A nanobody against a bacterial ATPase, mutation by mutation

The target was a bacterial ATPase, possibly a single domain of it, and the binder was a 119-residue nanobody.

Target sequence: MEKIYIIGDIHTVSVFRLSGVEGVVSTADNALSKLEEIIVKRDAGIVLMTNDLAADLQARIREINLSMPSPVVIEIPAIDDTGGFRKSAMNYISEALGISL

Starting nanobody: QVQLQESGGGLVQAGGSLRLSCAASGSTSNIVISGWYRQAPGKLRELVAAIRSAGSTSYADSVKGRFTISRDNAKNTVYLQMNSLKAEDTAVYYCNARVRVGAGLEPYWGQGTQVTVSS

The two are predicted to dock like this:
Amino acid sequence: MEKIYIIGDIHTVSVFRLSGVEGVVSTADNALSKLEEIIVKRDAGIVLMTNDLAADLQARIREINLSMPSPVVIEIPAIDDTGGFRKSAMNYISEALGISL
Amino acid sequence: QVQLQESGGGLVQAGGSLRLSCAASGSTSNIVISGWYRQAPGKLRELVAAIRSAGSTSYADSVKGRFTISRDNAKNTVYLQMNSLKAEDTAVYYCNARVRVGAGLEPYWGQGTQVTVSS
Repeated sequence: MEKIYIIGDIHTVSVFRLSGVEGVVSTADNALSKLEEIIVKRDAGIVLMTNDLAADLQARIREINLSMPSPVVIEIPAIDDTGGFRKSAMNYISEALGISL
Repeated sequence: QVQLQESGGGLVQAGGSLRLSCAASGSTSNIVISGWYRQAPGKLRELVAAIRSAGSTSYADSVKGRFTISRDNAKNTVYLQMNSLKAEDTAVYYCNARVRVGAGLEPYWGQGTQVTVSS
């Protein structure tokens, strides 16, 4: 059994916690260390990161995705960045995970 | 339970093409991501391409522009079209799918299919 992690701002993380996804609240200053903490646990199948936190980590994300069978690190928009009309929490989760709830 | 069956591997000359197929059966409705990995002798298994169930794709830099991952939902099959093959693409290719189970994921792997690129 592998875990799904989300690294993001408190609003994004709170939405994912409703679906049972493991949430890691982070800022840009801490995002690398939070990602590395997850990697050394060796239990992640997918790590979601909001685009703002992944912006300075592109080389590391590419290295992880290329050198390891898990996790797959996937960038997603933060929930507050998803458009001019509010989306339901379930629609946001479905788009991020690519499944129908 | 998901079962994955790869096909399409083989021997091909450099510059040639192959298409790999990964047919999924069983409880496939909650697949979050499918992908192709490869492992050459003496190297670690690496991600080649991935496709999320919503359709977005990602590729290793070494294969961008040459390989294309795609999905046929009617057949529950994921394809890897490999063009302009090079000797360095020689590896066992593995299909993987991650299925959401509760709050977590269950990974499933195929048996692997050998791709050999001769110069």

Residues are numbered sequentially along each chain, without an antibody numbering scheme. All structures and binding outcomes here were computational predictions, and none was measured.

In the starting model, the nanobody's CDR1 and CDR2 loops lay over target strand residues Ile46, Val72 and Ile74 and the helix end around Leu97. CDR3 ran beside the target's first strand, at Glu2 and Ile4, while the framework met target Arg62, Asn65 and Pro69. Each variant was compared with the template, the best design up to that point. All mutations were in the nanobody.

A103S changed a CDR3 alanine resting on target Gly20. Predicted binding was essentially unchanged. Serine kept the same loop contact, and its hydroxyl apparently added little.

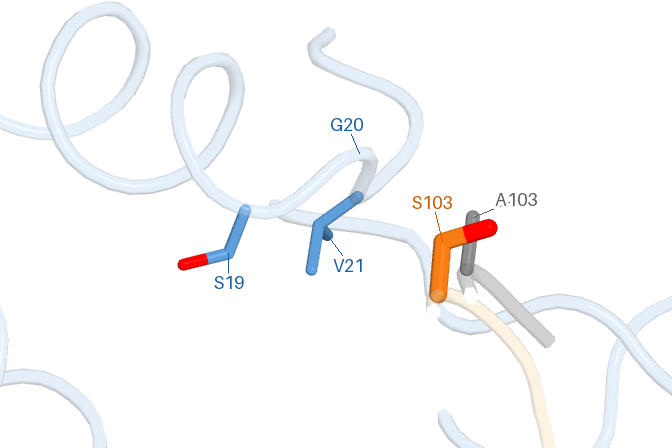
A103S near target Ser19, Gly20 and Val21, with the old side chain gray, the new one orange and target residues blue. Throughout, dashed lines are the polar contacts of just the one model drawn; a bond that most other predictions lack is treated as absent in the text.

V32I enlarged a CDR1 valine that touched target Ile46 and Leu97. The variant was predicted to bind about as tightly as the template. Isoleucine kept Ile46 but traded Leu97 for Ile99, probably an even exchange of hydrophobic contact.

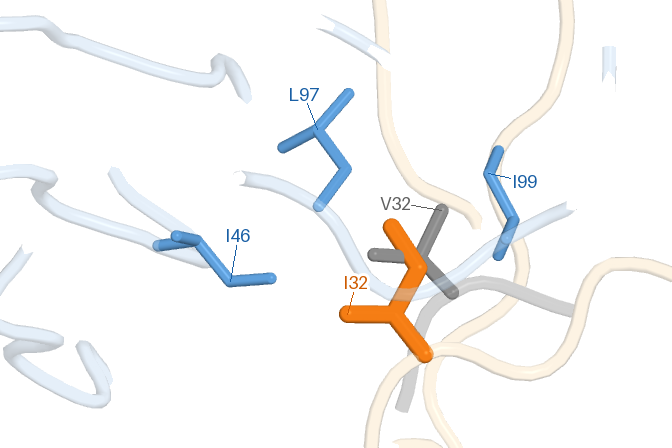
V32I beside target Ile46, Leu97 and Ile99.

P107N replaced the CDR3 proline lying against target Glu2. The prediction was for weaker binding, and the complex could not be modelled reliably. Proline restricts the backbone, so its loss may have loosened the loop.

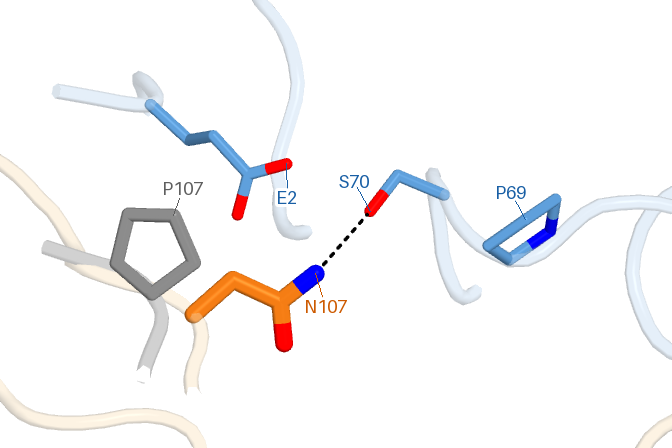
P107N with target Glu2, Pro69 and Ser70.

V101P and G104E were made together in CDR3, where Val101 touched target Met1 and Gly104 only grazed Met1, Glu2 and Ile4. This variant was predicted to bind more weakly, and its placement was uncertain. Adding a proline or removing a glycine could have strained the loop, and the new glutamate might have repelled target Glu2.

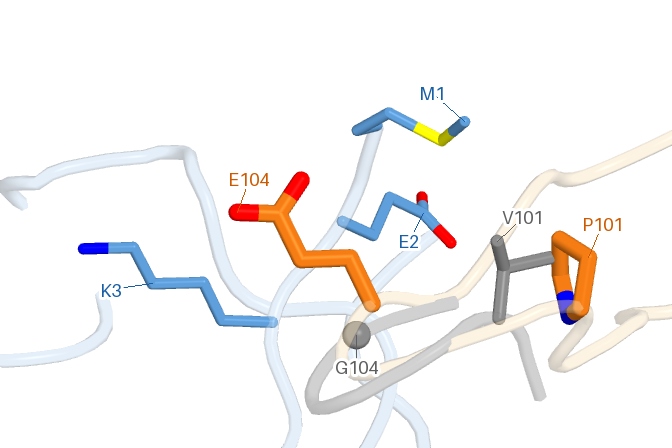
V101P and G104E near target Met1, Glu2 and Lys3.

V32S put a small polar residue in place of the valine against target Ile46 and Leu97. It was predicted to bind more weakly, with no dependable binding geometry. Serine probably covered these hydrophobic side chains less well than valine or isoleucine.

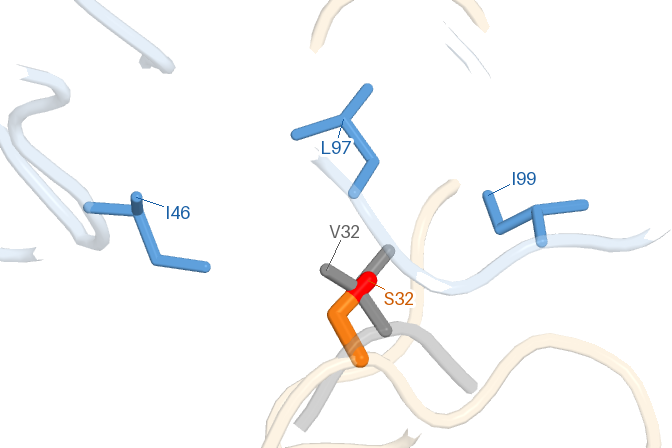
V32S facing target Ile46, Leu97 and Ile99.

I33L and R52L changed a CDR1 isoleucine touching target Ile46 and Val72 and a CDR2 arginine lying on Ile74. The pair was predicted to bind more tightly and became the template. Leu33 reached Ile74 as well as the earlier partners, and Leu52 stayed on Ile74. Nanobody Glu46 and Ala54 picked up target Leu66 and Tyr92, respectively, and nanobody Arg98 gained a hydrogen bond to the target Gly45 backbone, while nanobody Ser53 lost one to target Gly98. Leucine plausibly suited this nonpolar strand surface better than a charged arginine, but neither mutation was tested alone.

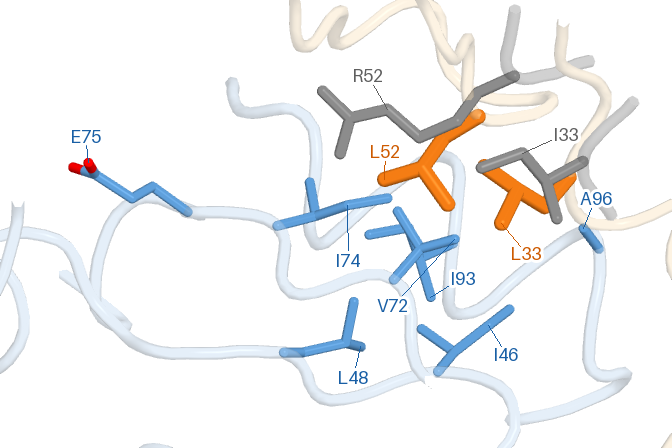
I33L and R52L over target Ile46, Val72 and Ile74.

S53G and L105R came next. Ser53 in CDR2 only brushed target Ala96, whereas Leu105 in CDR3 shared a backbone hydrogen bond with Glu2 and nestled against Glu2, Ile4, Gly45 and Ile46. The variant was predicted to bind much more weakly and could not be placed with confidence. A charge in that largely hydrophobic site was the likelier cause, although glycine may also have loosened CDR2.

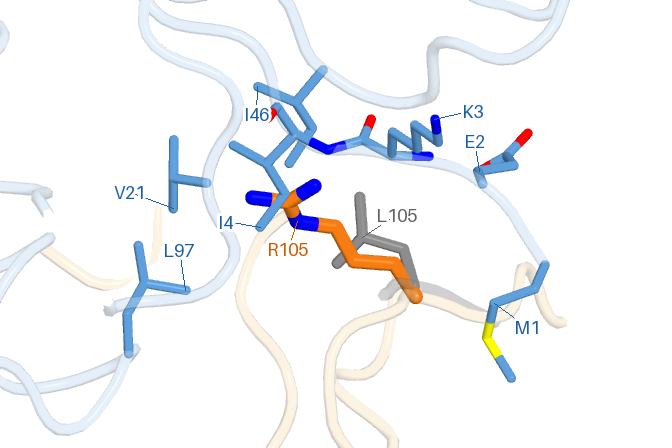
L105R overlaid on the template's pose, near target Glu2, Ile4 and Ile46.

V101E introduced an acid at the CDR3 valine touching target Met1. Predicted binding hardly moved. Glutamate made no lasting contact with the target, suggesting that the Met1 contact mattered little.

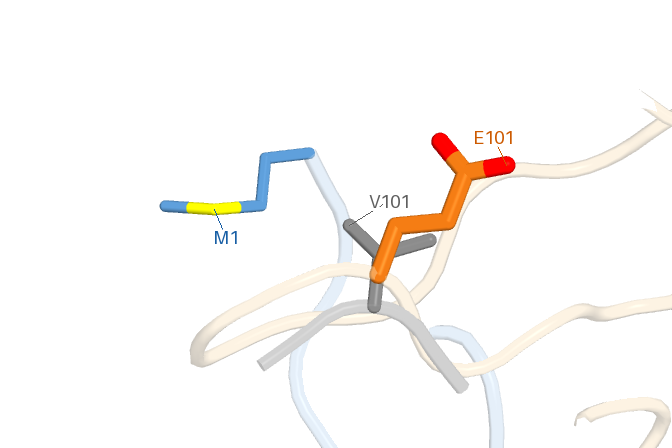
V101E near target Met1.

R98N shortened a CDR3 arginine that formed a salt bridge with target Glu2, lay against Gly45, and hydrogen-bonded to Ser70 and the backbones of Gly45 and Pro69. Much weaker binding was predicted, with no trustworthy model of the complex. Asparagine can donate hydrogen bonds, but it presumably lacked the reach and charge to tie these sites together.

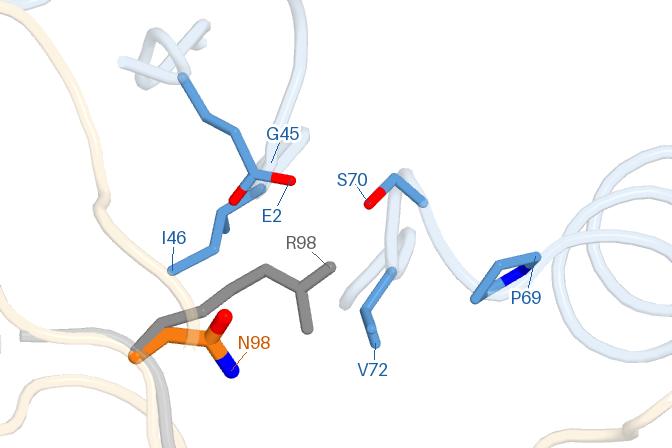
R98N overlaid on the template's pose, among target Glu2, Gly45, Pro69 and Ser70.

L33F and A54N altered the leucine on target Ile46, Val72 and Ile74 and the CDR2 alanine on Tyr92. The variant was predicted to bind about as well as the template. Phe33 retained only Val72, while Asn54 met target Glu95 and Ala96, and nanobody Ser53 gained a backbone hydrogen bond with Ala96. Nanobody Arg98 lost its hold on target Gly45. Gains along the helix may have offset the losses on the strands.

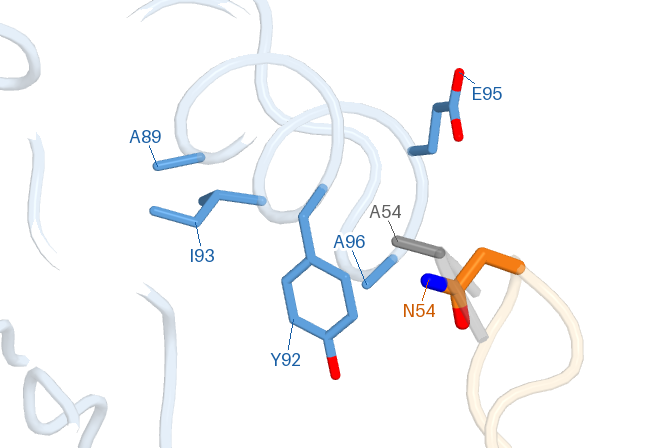
A54N beside target Tyr92, Glu95 and Ala96.

S56T and R98L combined a change at a CDR2 serine that skimmed target Ile74 and Glu75 with replacement of the arginine bridging to Glu2. This pair was predicted to bind far more weakly, and its orientation was unresolved. Leucine could supply neither the salt bridge nor the side-chain hydrogen bonds, which probably explained the drop, though S56T was not tested separately.

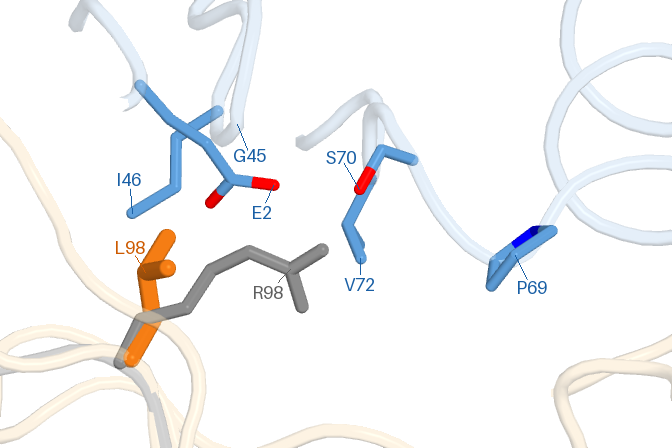
R98L overlaid on the template's pose, with target Glu2, Gly45, Pro69 and Ser70.

R98A cut the same arginine, with its links to target Glu2, Gly45, Pro69 and Ser70, down to a methyl group. It too was predicted to bind much more weakly and gave no reliable arrangement. Since alanine was unlikely to clash, the loss of arginine's own interactions seemed the common cause at this position.

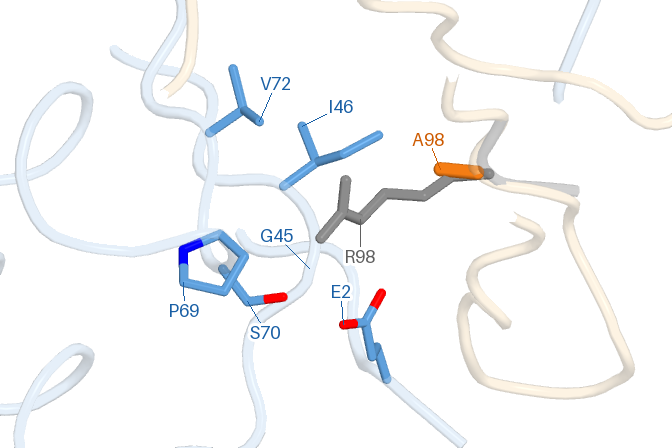
R98A overlaid on the template's pose, near target Glu2, Gly45, Pro69 and Ser70.

A50K lengthened a CDR2 alanine that scarcely reached target Val72. No real change in binding was predicted. Lysine lay against Val72, and nanobody Arg100 gained a hydrogen bond to the target Gly98 backbone, but nanobody Leu33 and Asp61 lost packing with target Ile74 and Arg62, respectively. These shifts may have cancelled out.

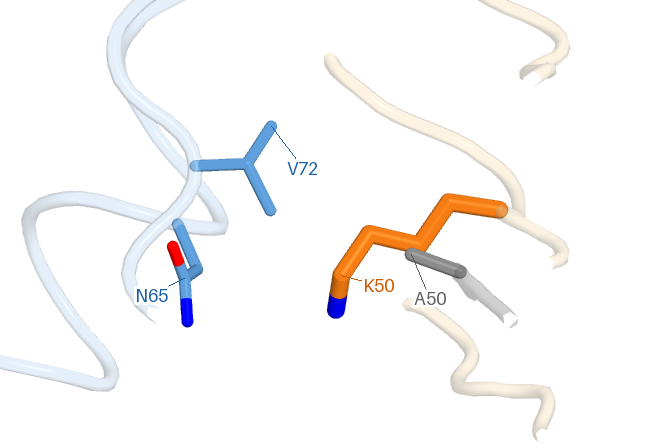
A50K with target Asn65 and Val72.

L52Y and E106A changed the leucine on target Ile74 and a CDR3 glutamate at the fringe of Met1. The variant was predicted to bind more weakly. Tyr52 still touched Ile74 and Ala106 stayed peripheral, but nanobody Leu33, Glu46 and Ala54 lost target Ile74, Leu66 and Tyr92, respectively. The bulkier ring may have displaced its neighbours, although the contacts could not assign the effect to either mutation.

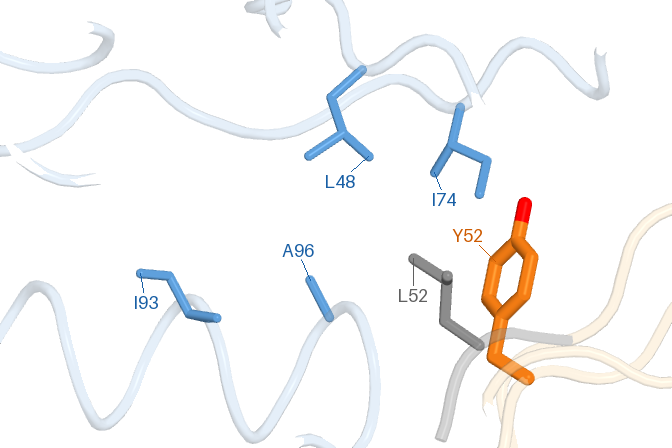
L52Y near target Leu48, Ile74, Ile93 and Ala96.

L33D placed an acid where leucine covered target Ile46, Val72 and Ile74. It was predicted to bind far more weakly, and no convincing complex emerged. Burying a carboxylate against these side chains would be costly, which fitted the tolerance here for isoleucine, leucine and phenylalanine.

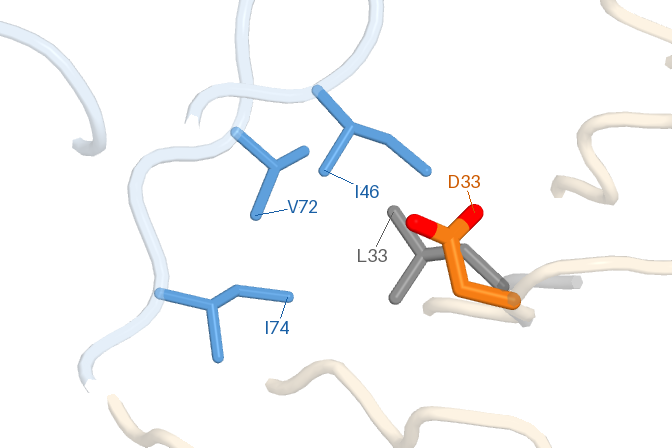
L33D overlaid on the template's pose, against target Ile46, Val72 and Ile74.

V32L replaced the CDR1 valine, which in this template touched only target Leu97. The variant was predicted to bind more tightly and was carried forward. Leu32 contacted target Ile4, Ile46, Leu97 and Ile99, and nanobody Ala54 moved from target Tyr92 to Leu97. Leucine branches farther from the backbone than valine or isoleucine and probably filled this hollow better, though isoleucine had been tried on an earlier template.

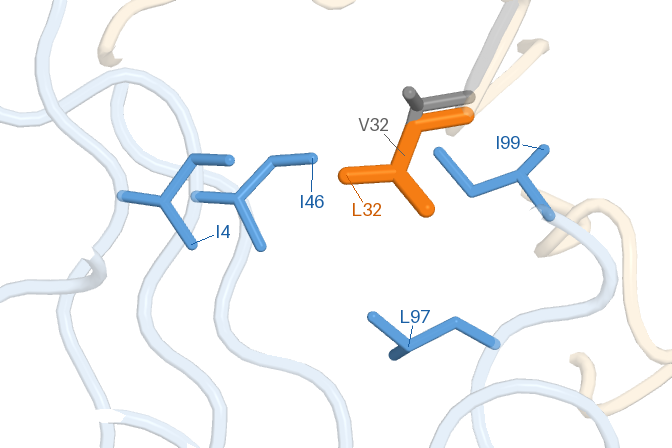
V32L among target Ile4, Ile46, Leu97 and Ile99.

S53A and R100W were then combined. Ser53 lay on target Gly98 and hydrogen-bonded to the backbones of Leu97 and Gly98, while Arg100 in CDR3 touched Ile4 and Ile99 and hydrogen-bonded to the Ser19 backbone. The variant was predicted to bind much more tightly and became the template. Ala53 kept its packing with Gly98, and Trp100 covered Ile4, Ile99 and also Leu101. The old hydrogen bonds disappeared, as did the contact between nanobody Leu33 and target Ile74. A broad indole ring plausibly suited this hydrophobic patch, but the gain belonged to the pair.

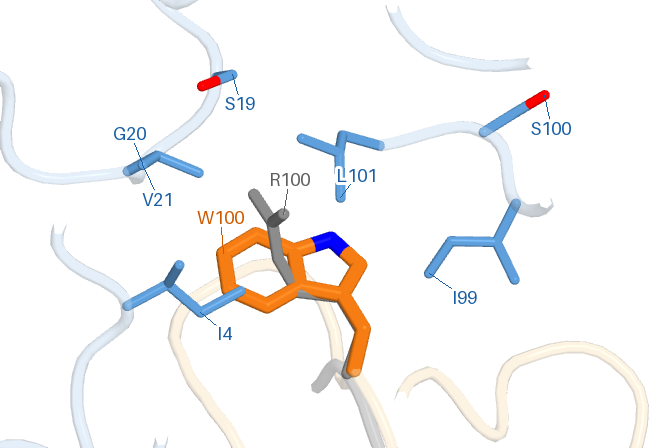
R100W near target Ile4, Ser19, Ile99 and Leu101.

This last template was the best design overall, carrying V32L, I33L, R52L, S53A and R100W. It was predicted to bind much more tightly than the starting nanobody, with a confidently modelled interface.

Final nanobody: QVQLQESGGGLVQAGGSLRLSCAASGSTSNILLSGWYRQAPGKLRELVAAILAAGSTSYADSVKGRFTISRDNAKNTVYLQMNSLKAEDTAVYYCNARVWVGAGLEPYWGQGTQVTVSS

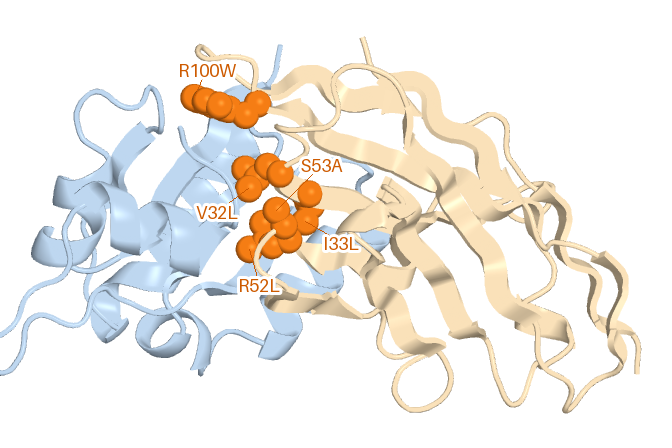
The final complex, with the target pale blue, the nanobody pale orange and the side chains that differ from the start as orange spheres.

For this target, the predictions favored hydrophobic coverage around a polar anchor. The anchor was nanobody Arg98, whose long, positive side chain linked target Glu2 to the Gly45 and Pro69 backbones. Nanobody Leu32 suited the hollow at target Ile46, Leu97 and Ile99, and Leu105 was best retained against Ile4 and Ile46, with Pro107 nearby. Leucines at nanobody positions 33 and 52 were favored as a pair over target Ile46, Val72 and Ile74. So was Ala53 with Trp100, the tryptophan spanning target Ile4, Ile99 and Leu101.

Nanobody positions 50, 101 and 103 accepted the polar residues tried without predicted benefit. The predictions argued against replacing Arg98, putting serine at 32, an acid at 33 or asparagine at 107. Less certainly, because they came in pairs, they also disfavored arginine at 105, tyrosine at 52 and backbone-restricting changes at the tip of CDR3.